# Substitutions in a nanobody directed at a bacterial cupin domain protein

The starting design is a 121-residue nanobody (VHH), modelled against a largely loop-built surface of a bacterial cupin domain protein.

Target sequence: MNTNVLKDIPYADDKMGKRKVVDTDDILIMQIALKPGQAVPDHNANSNVHLLIIEGTITANLDGTENTLEKGSLTPVAYKTPMQIKNKTDTPATFLVLKTPNPAKMS

Starting nanobody: QWQLVESGGGLVQAGGSLRLSCTASGRTFSDNSNGWYRQTAGNEREWVAFIFEYDQKVYADSVKGRFTISRDNAKNTVYLQMNSLKPEDTAVYYCARYPESSGSRGRKPYWGQGTPVTVSS

This is the structural model for those sequences.
Amino acid sequence: MNTNVLKDIPYADDKMGKRKVVDTDDILIMQIALKPGQAVPDHNANSNVHLLIIEGTITANLDGTENTLEKGSLTPVAYKTPMQIKNKTDTPATFLVLKTPNPAKMS
Amino acid sequence: QWQLVESGGGLVQAGGSLRLSCTASGRTFSDNSNGWYRQTAGNEREWVAFIFEYDQKVYADSVKGRFTISRDNAKNTVYLQMNSLKPEDTAVYYCARYPESSGSRGRKPYWGQGTPVTVSS
């Protein structure tokens, strides 16, 4: 299946939007869409993660260190790292969460 | 140099419609994301709608289903069609363009001067 991550981006009301882009044993790719002020619920990384910013700017606190992630950045996040991710800007943002392996395969 | 010029504001009764326009004068842009924002007295500017270069459109929850953002690249113009207007939509409406090269230091928009909209009950 071919998904264009620039089309029909899953922005949602009241909470983060998300969709599954790839779901195989080796990799899970989720797309997250955040309107201004929206956040991903706080959690620890449930696999080894890379964050790829597609549009906009995302603030990510990774294990206590705040990062401002701009369009085009690709940021590794190790398994179990605490993450707080928010769109603190006044423009919509979207990014990919690449998880290797699929969290379902993390024993 | 170039400017963003908003127009189409005014006084309208609740339930009515207005169409705002935002024209970039002085140059043509082929790759432009645009947003509409509004501000009431004593409050911070509030995001209303955004259109990406690739035509994805996004709306604030309070206006979704009532407002439509659109673009005419040949006229270098972005529109905000506002239907089913409510008194709480009363504000000065601003058009913004975000340069693609803002980077991690935050985006610095170019703003128009604003067009007032008043919705009477």
């Amino acid at each position: 299946m071919n998904t264009n991550v620039l089309k029909d981006i899953p922005y949602a009301d009241d909470k983060m939007g998300k969709r599954k882009v790839v779901d195989t044993d080796d990799i899970l790719i989720m797309q997250i869409a955040l309107k201004p002020g929206q956040a991903v619920p706080d959690h620890n990384a449930n696999s080894n993660v890379h964050l790829l910013i597609i549009e906009g700017t995302i603030t990510a606190n990774l294990d206590g260190t705040e990062n401002t992630l701009e369009k085009g950045s690709l940021t590794p996040v190790a398994y179990k790292t605490p993450m707080q991710i928010k769109n603190k800007t006044d423009t919509p943002a979207t990014f990919l969460v690449l998880k290797t392996p699929n969290p379902a395969k993390m024993s | 140099q170039w400017q963003l010029v908003e127009s189409g504001g005014g006084l309208v009764q609740a339930g009515g419609s207005l169409r705002l326009s935002c024209t970039a004068s002085g140059r043509t842009f082929s790759d432009n994301s645009n947003g509409w924002y509004r501000q009431t007295a004593g409050n911070e500017r509030e995001w209303v709608a955004f259109i990406f270069e690739y035509d994805q459109k996004v709306y604030a929850d309070s206006v979704k289903g009532r407002f439509t953002i659109s673009r005419d690249n040949a006229k270098n113009t972005v529109y905000l069609q506002m239907n089913s207007l409510k008194p709480e939509d009363t504000a000065v409406y601003y058009c913004a363009r975000y340069p693609e090269s803002s980077g991690s230091r935050g985006r610095k928009p170019y703003w128009g001067q604003g067009t007032p909209v008043t919705v009477s009950s």

Residues are numbered sequentially along each chain, without an antibody numbering scheme. All structures and effects on binding described here are computed, not measured.

The nanobody engages mainly through CDR2 and the neighbouring framework. Its W47, F50, F52 and V58 gather around target P92, while its F50 and Y98 rest against target T91, and its F52 and Y54 meet target E55. Binder Y37 and Q56 hydrogen-bond to the target backbone at D90 and I9, respectively. Salt bridges join binder D61 to target K35 and binder K64 to target D13.

## 1. N34D

The prediction for N34D is a gain in affinity, and it is carried forward. Neither asparagine nor aspartate at this CDR1 position keeps a steady hold on the target. Elsewhere, binder W47 loses contact with target P92, and binder E53 approaches the like-charged target E55. These changes do not explain the gain.

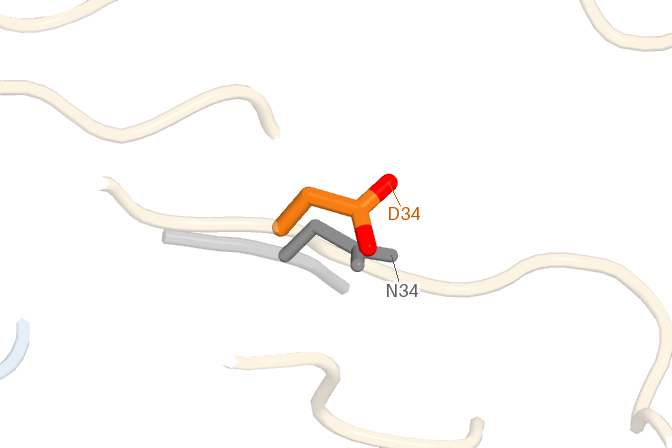
Close-up of N34D, with the old side chain gray and the new one orange; target residues, blue in close-ups, are too distant to be drawn here. These views use one predicted model apiece and draw its polar contacts as dashes; the text follows the consensus of the predictions, so the two can differ.

## 2. Q56H

Q56H is expected to lower affinity and is set aside. In CDR2, glutamine both touches target I9 and hydrogen-bonds to its backbone. Histidine keeps only the touch, and contacts from binder F52, Y54 and K64 also lapse. The rigid ring probably cannot reach the backbone as the flexible amide does.

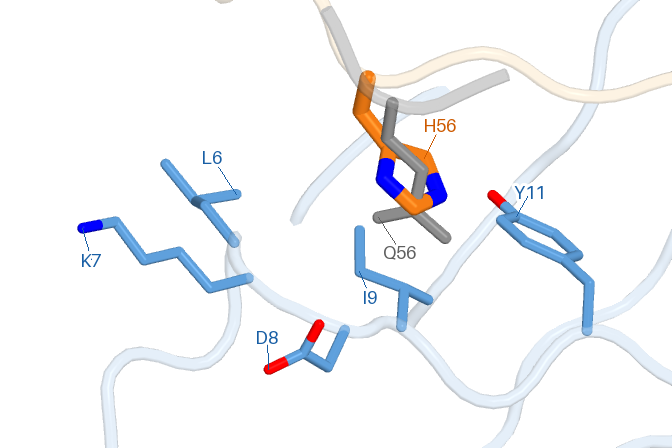
Q56H with target L6, K7, D8, I9 and Y11.

## 3. F52S and Y59W

The candidate with F52S and Y59W is predicted to bind about as well as the best design so far, and is not adopted. Serine gives up the phenylalanine's contacts with target Y11, E55 and P92. Binder position 59, also in CDR2, still bonds to target K35, since that bond uses its backbone. Binder W47 regains target P92, which may offset these losses and others at binder Y54 and Y98.

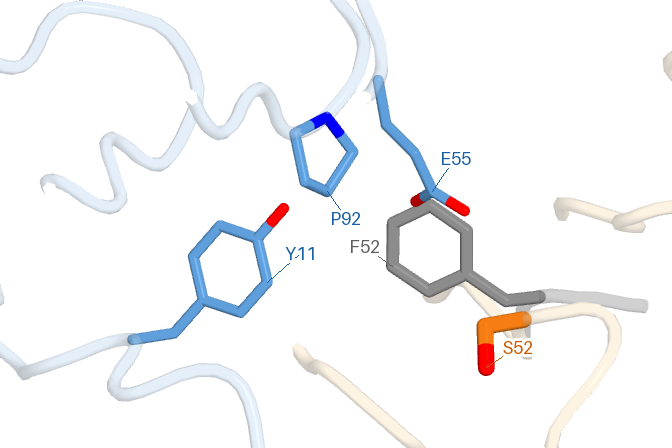
F52S with target Y11, E55 and P92.

## 4. Y54F

With Y54F in the binder, predicted affinity rises, and the substitution joins N34D. In the preceding design, this CDR2 tyrosine lies against target L6 and I9 and hydrogen-bonds to target E55. Phenylalanine lacks the hydroxyl but contacts all three. A plain ring may better suit the nonpolar leucine and isoleucine, with the hydrogen bond failing to repay the cost of taking the hydroxyl out of water.

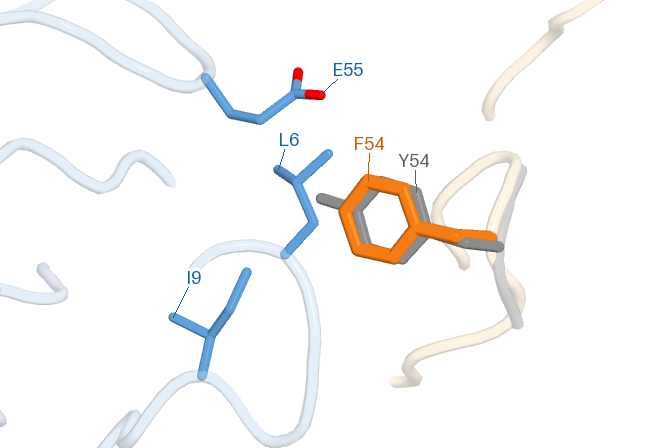
Y54F with target L6, I9 and E55.

## 5. S33N

For S33N, the prediction is a loss in affinity, so serine stays. This CDR1 position, previously without a steady contact, gains a hydrogen bond to target E55, and binder Y37 and Q56 gain bonds too. However, binder F52 leaves target P92, and binder F54 trades target I9 and E55 for K7. The added polar bonds seem not to compensate for the disturbed aromatic packing.

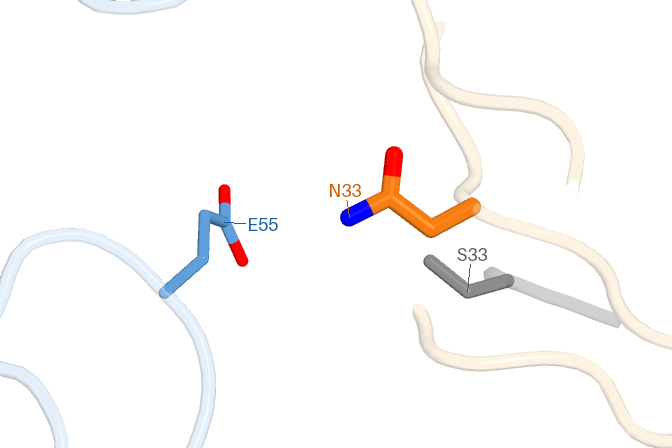
S33N with target E55.

## 6. F52Y and R105G

F52Y and R105G together are expected to lower affinity, and the pair is dropped. Tyrosine hydrogen-bonds to target Y11 and meets target I9, but abandons target E55 and P92. Glycine removes the CDR3 arginine's contacts with target E70 and K71. Binder V58 also loses target P92, and binder F54 loses target I9 and E55. Looser packing around the proline is a plausible cause, though the two substitutions cannot be separated.

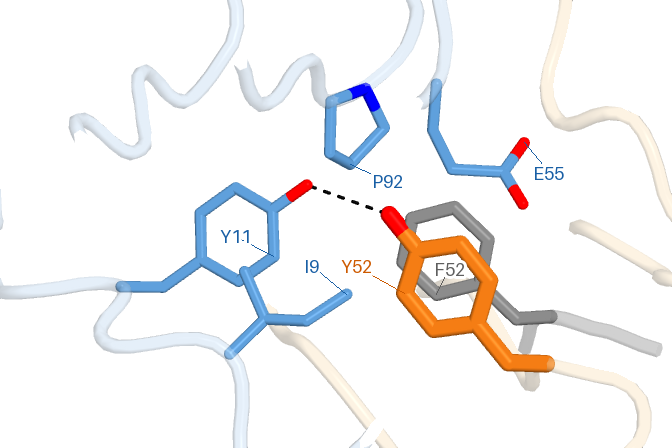
F52Y with target I9, Y11, E55 and P92.

## 7. V58Q

The V58Q candidate is predicted to be a far weaker binder than the best design so far, which remains N34D with Y54F. The CDR2 valine nestles among target Y11, K35 and P92. With glutamine, the nanobody cannot be placed reliably on the target, suggesting that a longer, polar side chain fits this niche poorly.

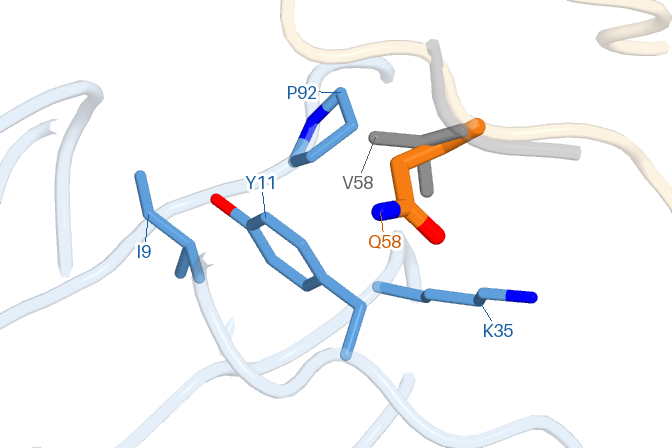
V58Q with target I9, Y11, K35 and P92.

## 8. F50Y

When F50Y is introduced, predicted affinity falls sharply, and phenylalanine is retained. This CDR2 ring lies against target T91 and P92, whereas the variant has no dependable binding geometry. The added hydroxyl may find neither room nor a hydrogen-bonding partner.

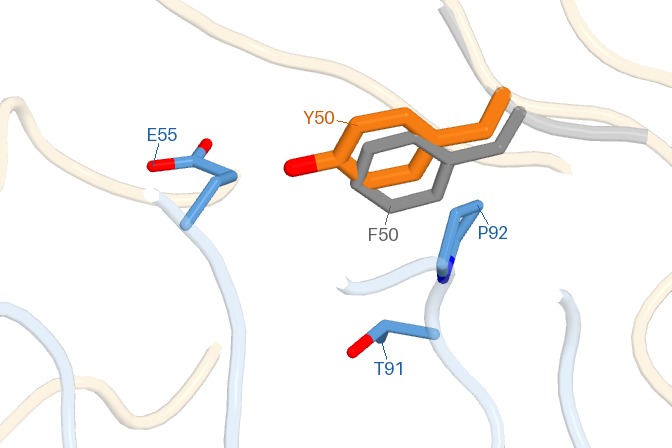
F50Y with target E55, T91 and P92.

## 9. Y98S

The prediction for Y98S is a large loss in affinity, and it is discarded. The CDR3 tyrosine leans on target T91, and with serine no convincing complex emerges. The small side chain presumably cannot replace the ring's surface, whether against the target or in supporting the loop.

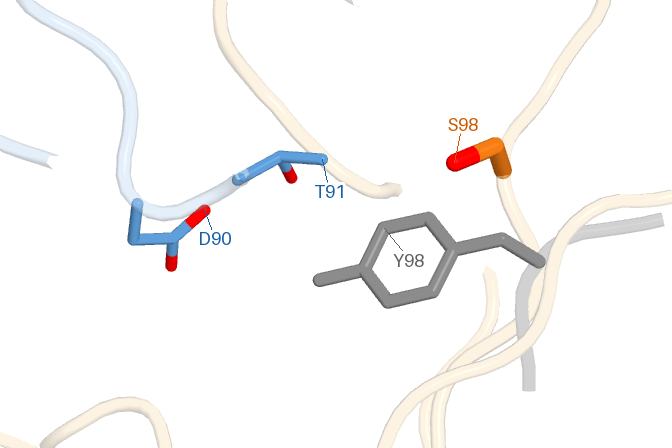
Y98S with target D90 and T91.

## 10. V58W and Y98L

Combining V58W and Y98L is expected to lower affinity greatly, and neither is kept. The pair enlarges the valine beside target Y11, K35 and P92 and removes the ring beside target T91. The resulting placement is uncertain, and this candidate alone cannot apportion the loss.

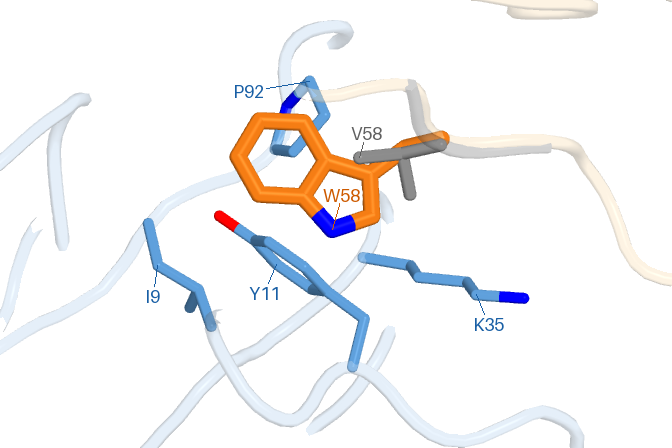
V58W, laid onto the earlier design's pose, with target I9, Y11, K35 and P92.

## 11. V58Y

The V58Y candidate is modelled as binding much more weakly than the best design so far, and is passed over. The valine's fit among target Y11, K35 and P92 gives way to an unresolved binding mode. As with glutamine, the replacement is larger, which points to limited space.

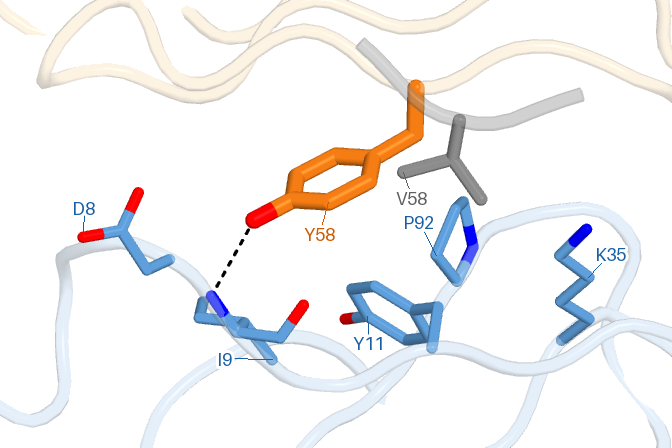
V58Y with target D8, I9, Y11, K35 and P92.

## 12. V58W

With V58W alone, predicted affinity again falls steeply, so valine stays. No reliable complex forms even with binder Y98 intact, showing that tryptophan is sufficient for a loss like that of candidate 10. Amide and aromatic replacements all fare badly, so compactness appears to matter beside target P92.

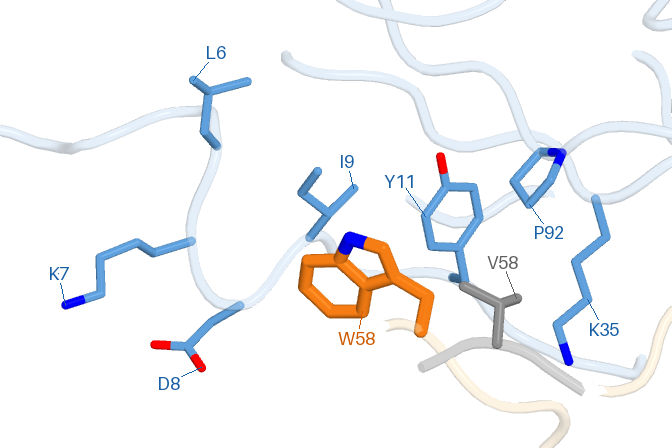
V58W with target L6, K7, D8, I9, Y11, K35 and P92.

## 13. Y98H and G106K

For Y98H with G106K, a large loss in affinity is predicted, and both are rejected. Beforehand, the tyrosine contacts target T91 and the glycine only grazes target E70; afterwards, the nanobody's position is uncertain. A smaller, more polar ring could weaken packing, or lysine could restrict the CDR3 backbone, but neither effect is isolated.

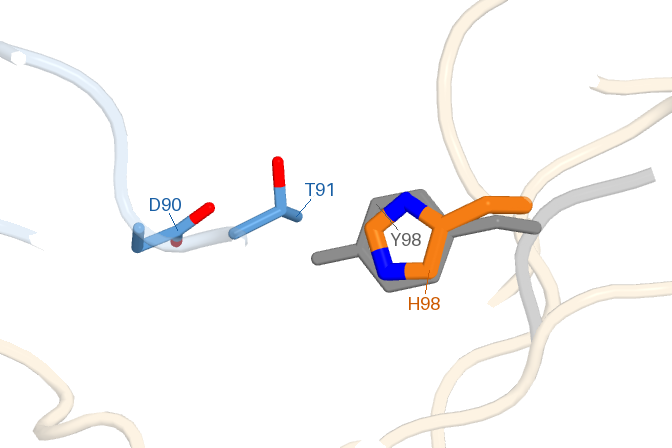
Y98H with target D90 and T91.

## 14. K108E

K108E is expected to reduce affinity severely and is not retained. This CDR3 lysine has no persistent target contact, yet the variant lacks a trustworthy bound arrangement, so direct contacts offer no explanation. Charge reversal might reshape the loop or disfavour approach to a site with several acidic residues.

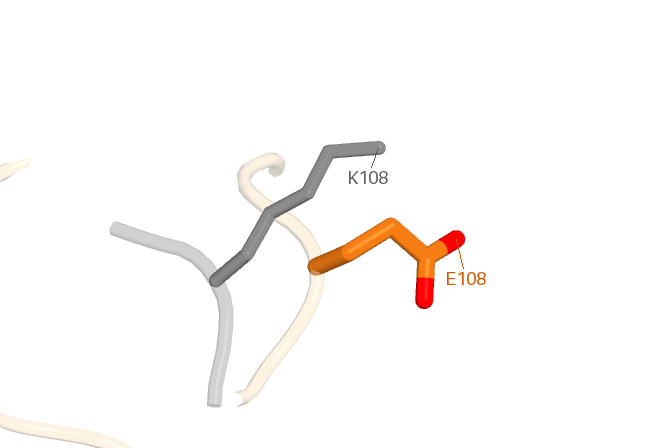
K108E, with no target residue near enough to be drawn.

## 15. K57P and P99V

The candidate carrying K57P and P99V is a weaker predicted binder than the best design so far, which stands. Neither position holds a steady target contact before or after, and an added hydrogen bond from binder Q56 to the backbone of target D8 does not account for a loss. Adding a proline to CDR2 and removing one from CDR3 may alter the loops' preferred shapes.

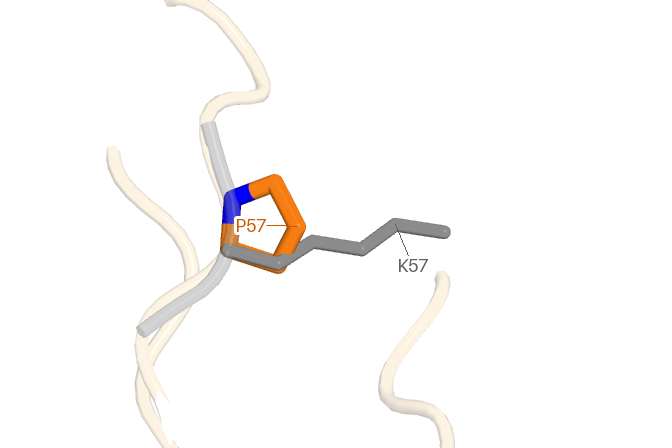
K57P, with no target residue near enough to be drawn.

## 16. F50H and Y59M

When F50H and Y59M enter together, predicted affinity drops markedly, and the pair is left behind. The variant cannot be positioned with confidence. Histidine puts a polar ring where phenylalanine met target T91 and P92, whereas methionine could in principle preserve the backbone bond to target K35. Sensitivity at binder position 50 would agree with F50Y, but either substitution may contribute.

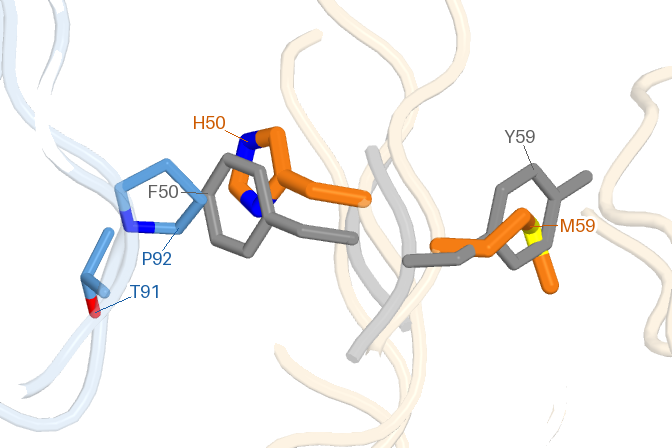
F50H and Y59M with target T91 and P92.

## 17. E53H and R105G

The prediction for E53H with R105G is a large gain in affinity, and both are carried forward. In CDR2, a glutamate close to the like-charged target E55 becomes a histidine that hydrogen-bonds to it. In CDR3, glycine surrenders the arginine's packing against target E70 and K71, only brushing the latter, while binder R107 now contacts target E70 and forms a salt bridge with it. Binder Q56 adds a bond to the backbone of target D8.

Relief of repulsion and a rearranged CDR3 are both plausible contributors. R105G also appears in the less favourable candidate 6, so it does not guarantee a gain, and neither substitution is tested alone.

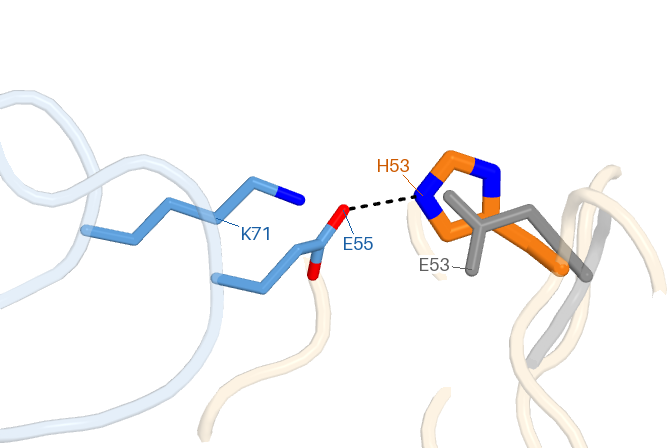
E53H with target E55 and K71.

## 18. Q56W and R107H

Q56W and R107H are expected to lower affinity greatly, leaving the best design so far unchanged. Tryptophan spreads over target K7, D8, I9 and Y11 but forfeits glutamine's backbone hydrogen bonds. Histidine touches target T89 in place of arginine's salt bridge to target E70. Broader contact apparently cannot replace these polar interactions, although each substitution's share is unknown.

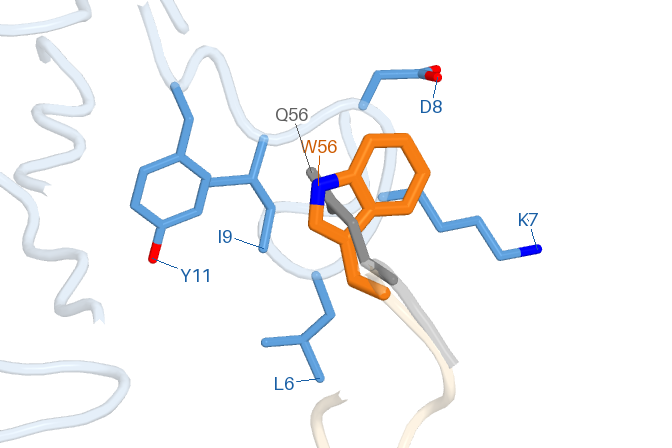
Q56W with target L6, K7, D8, I9 and Y11.

## The resulting design and what the target favours

The best design overall is candidate 17, carrying N34D, E53H, Y54F and R105G. It is predicted to bind far better than the starting design, through a confidently modelled interface.

Final nanobody: QWQLVESGGGLVQAGGSLRLSCTASGRTFSDNSDGWYRQTAGNEREWVAFIFHFDQKVYADSVKGRFTISRDNAKNTVYLQMNSLKPEDTAVYYCARYPESSGSGGRKPYWGQGTPVTVSS

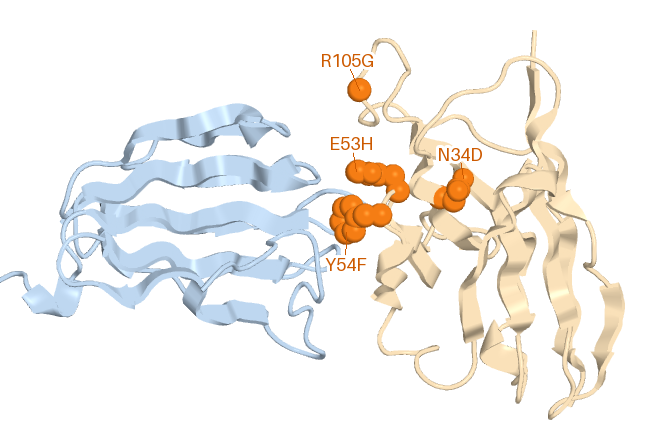
The whole final complex, with the target pale blue, the binder pale orange and side chains that differ from the start as orange spheres.

The predictions favour a closely fitted core around target T91 and P92: phenylalanine at binder position 50, compact valine at 58 and tyrosine at 98. Binder Y37, W47, D61 and K64 provide further contacts but are never varied. Binder F52 appears less essential, since serine is tolerated there alongside Y59W.

Around that core, they favour a nonpolar ring at binder position 54 against target L6 and I9, and glutamine at binder position 56 to bond with the target backbone. A hydrogen-bonding partner for target E55 at binder position 53 and an arginine at 107 reaching target E70 are favoured jointly, in the presence of binder G105. Binder D34 and K108 are also preferred, for reasons the contacts do not reveal.

The predictions argue against larger side chains at binder position 58, more polar rings at 50, a small residue at 98 and negative charge at 108. They also disfavour new hydrogen bonds gained at the expense of packing around target P92 and I9.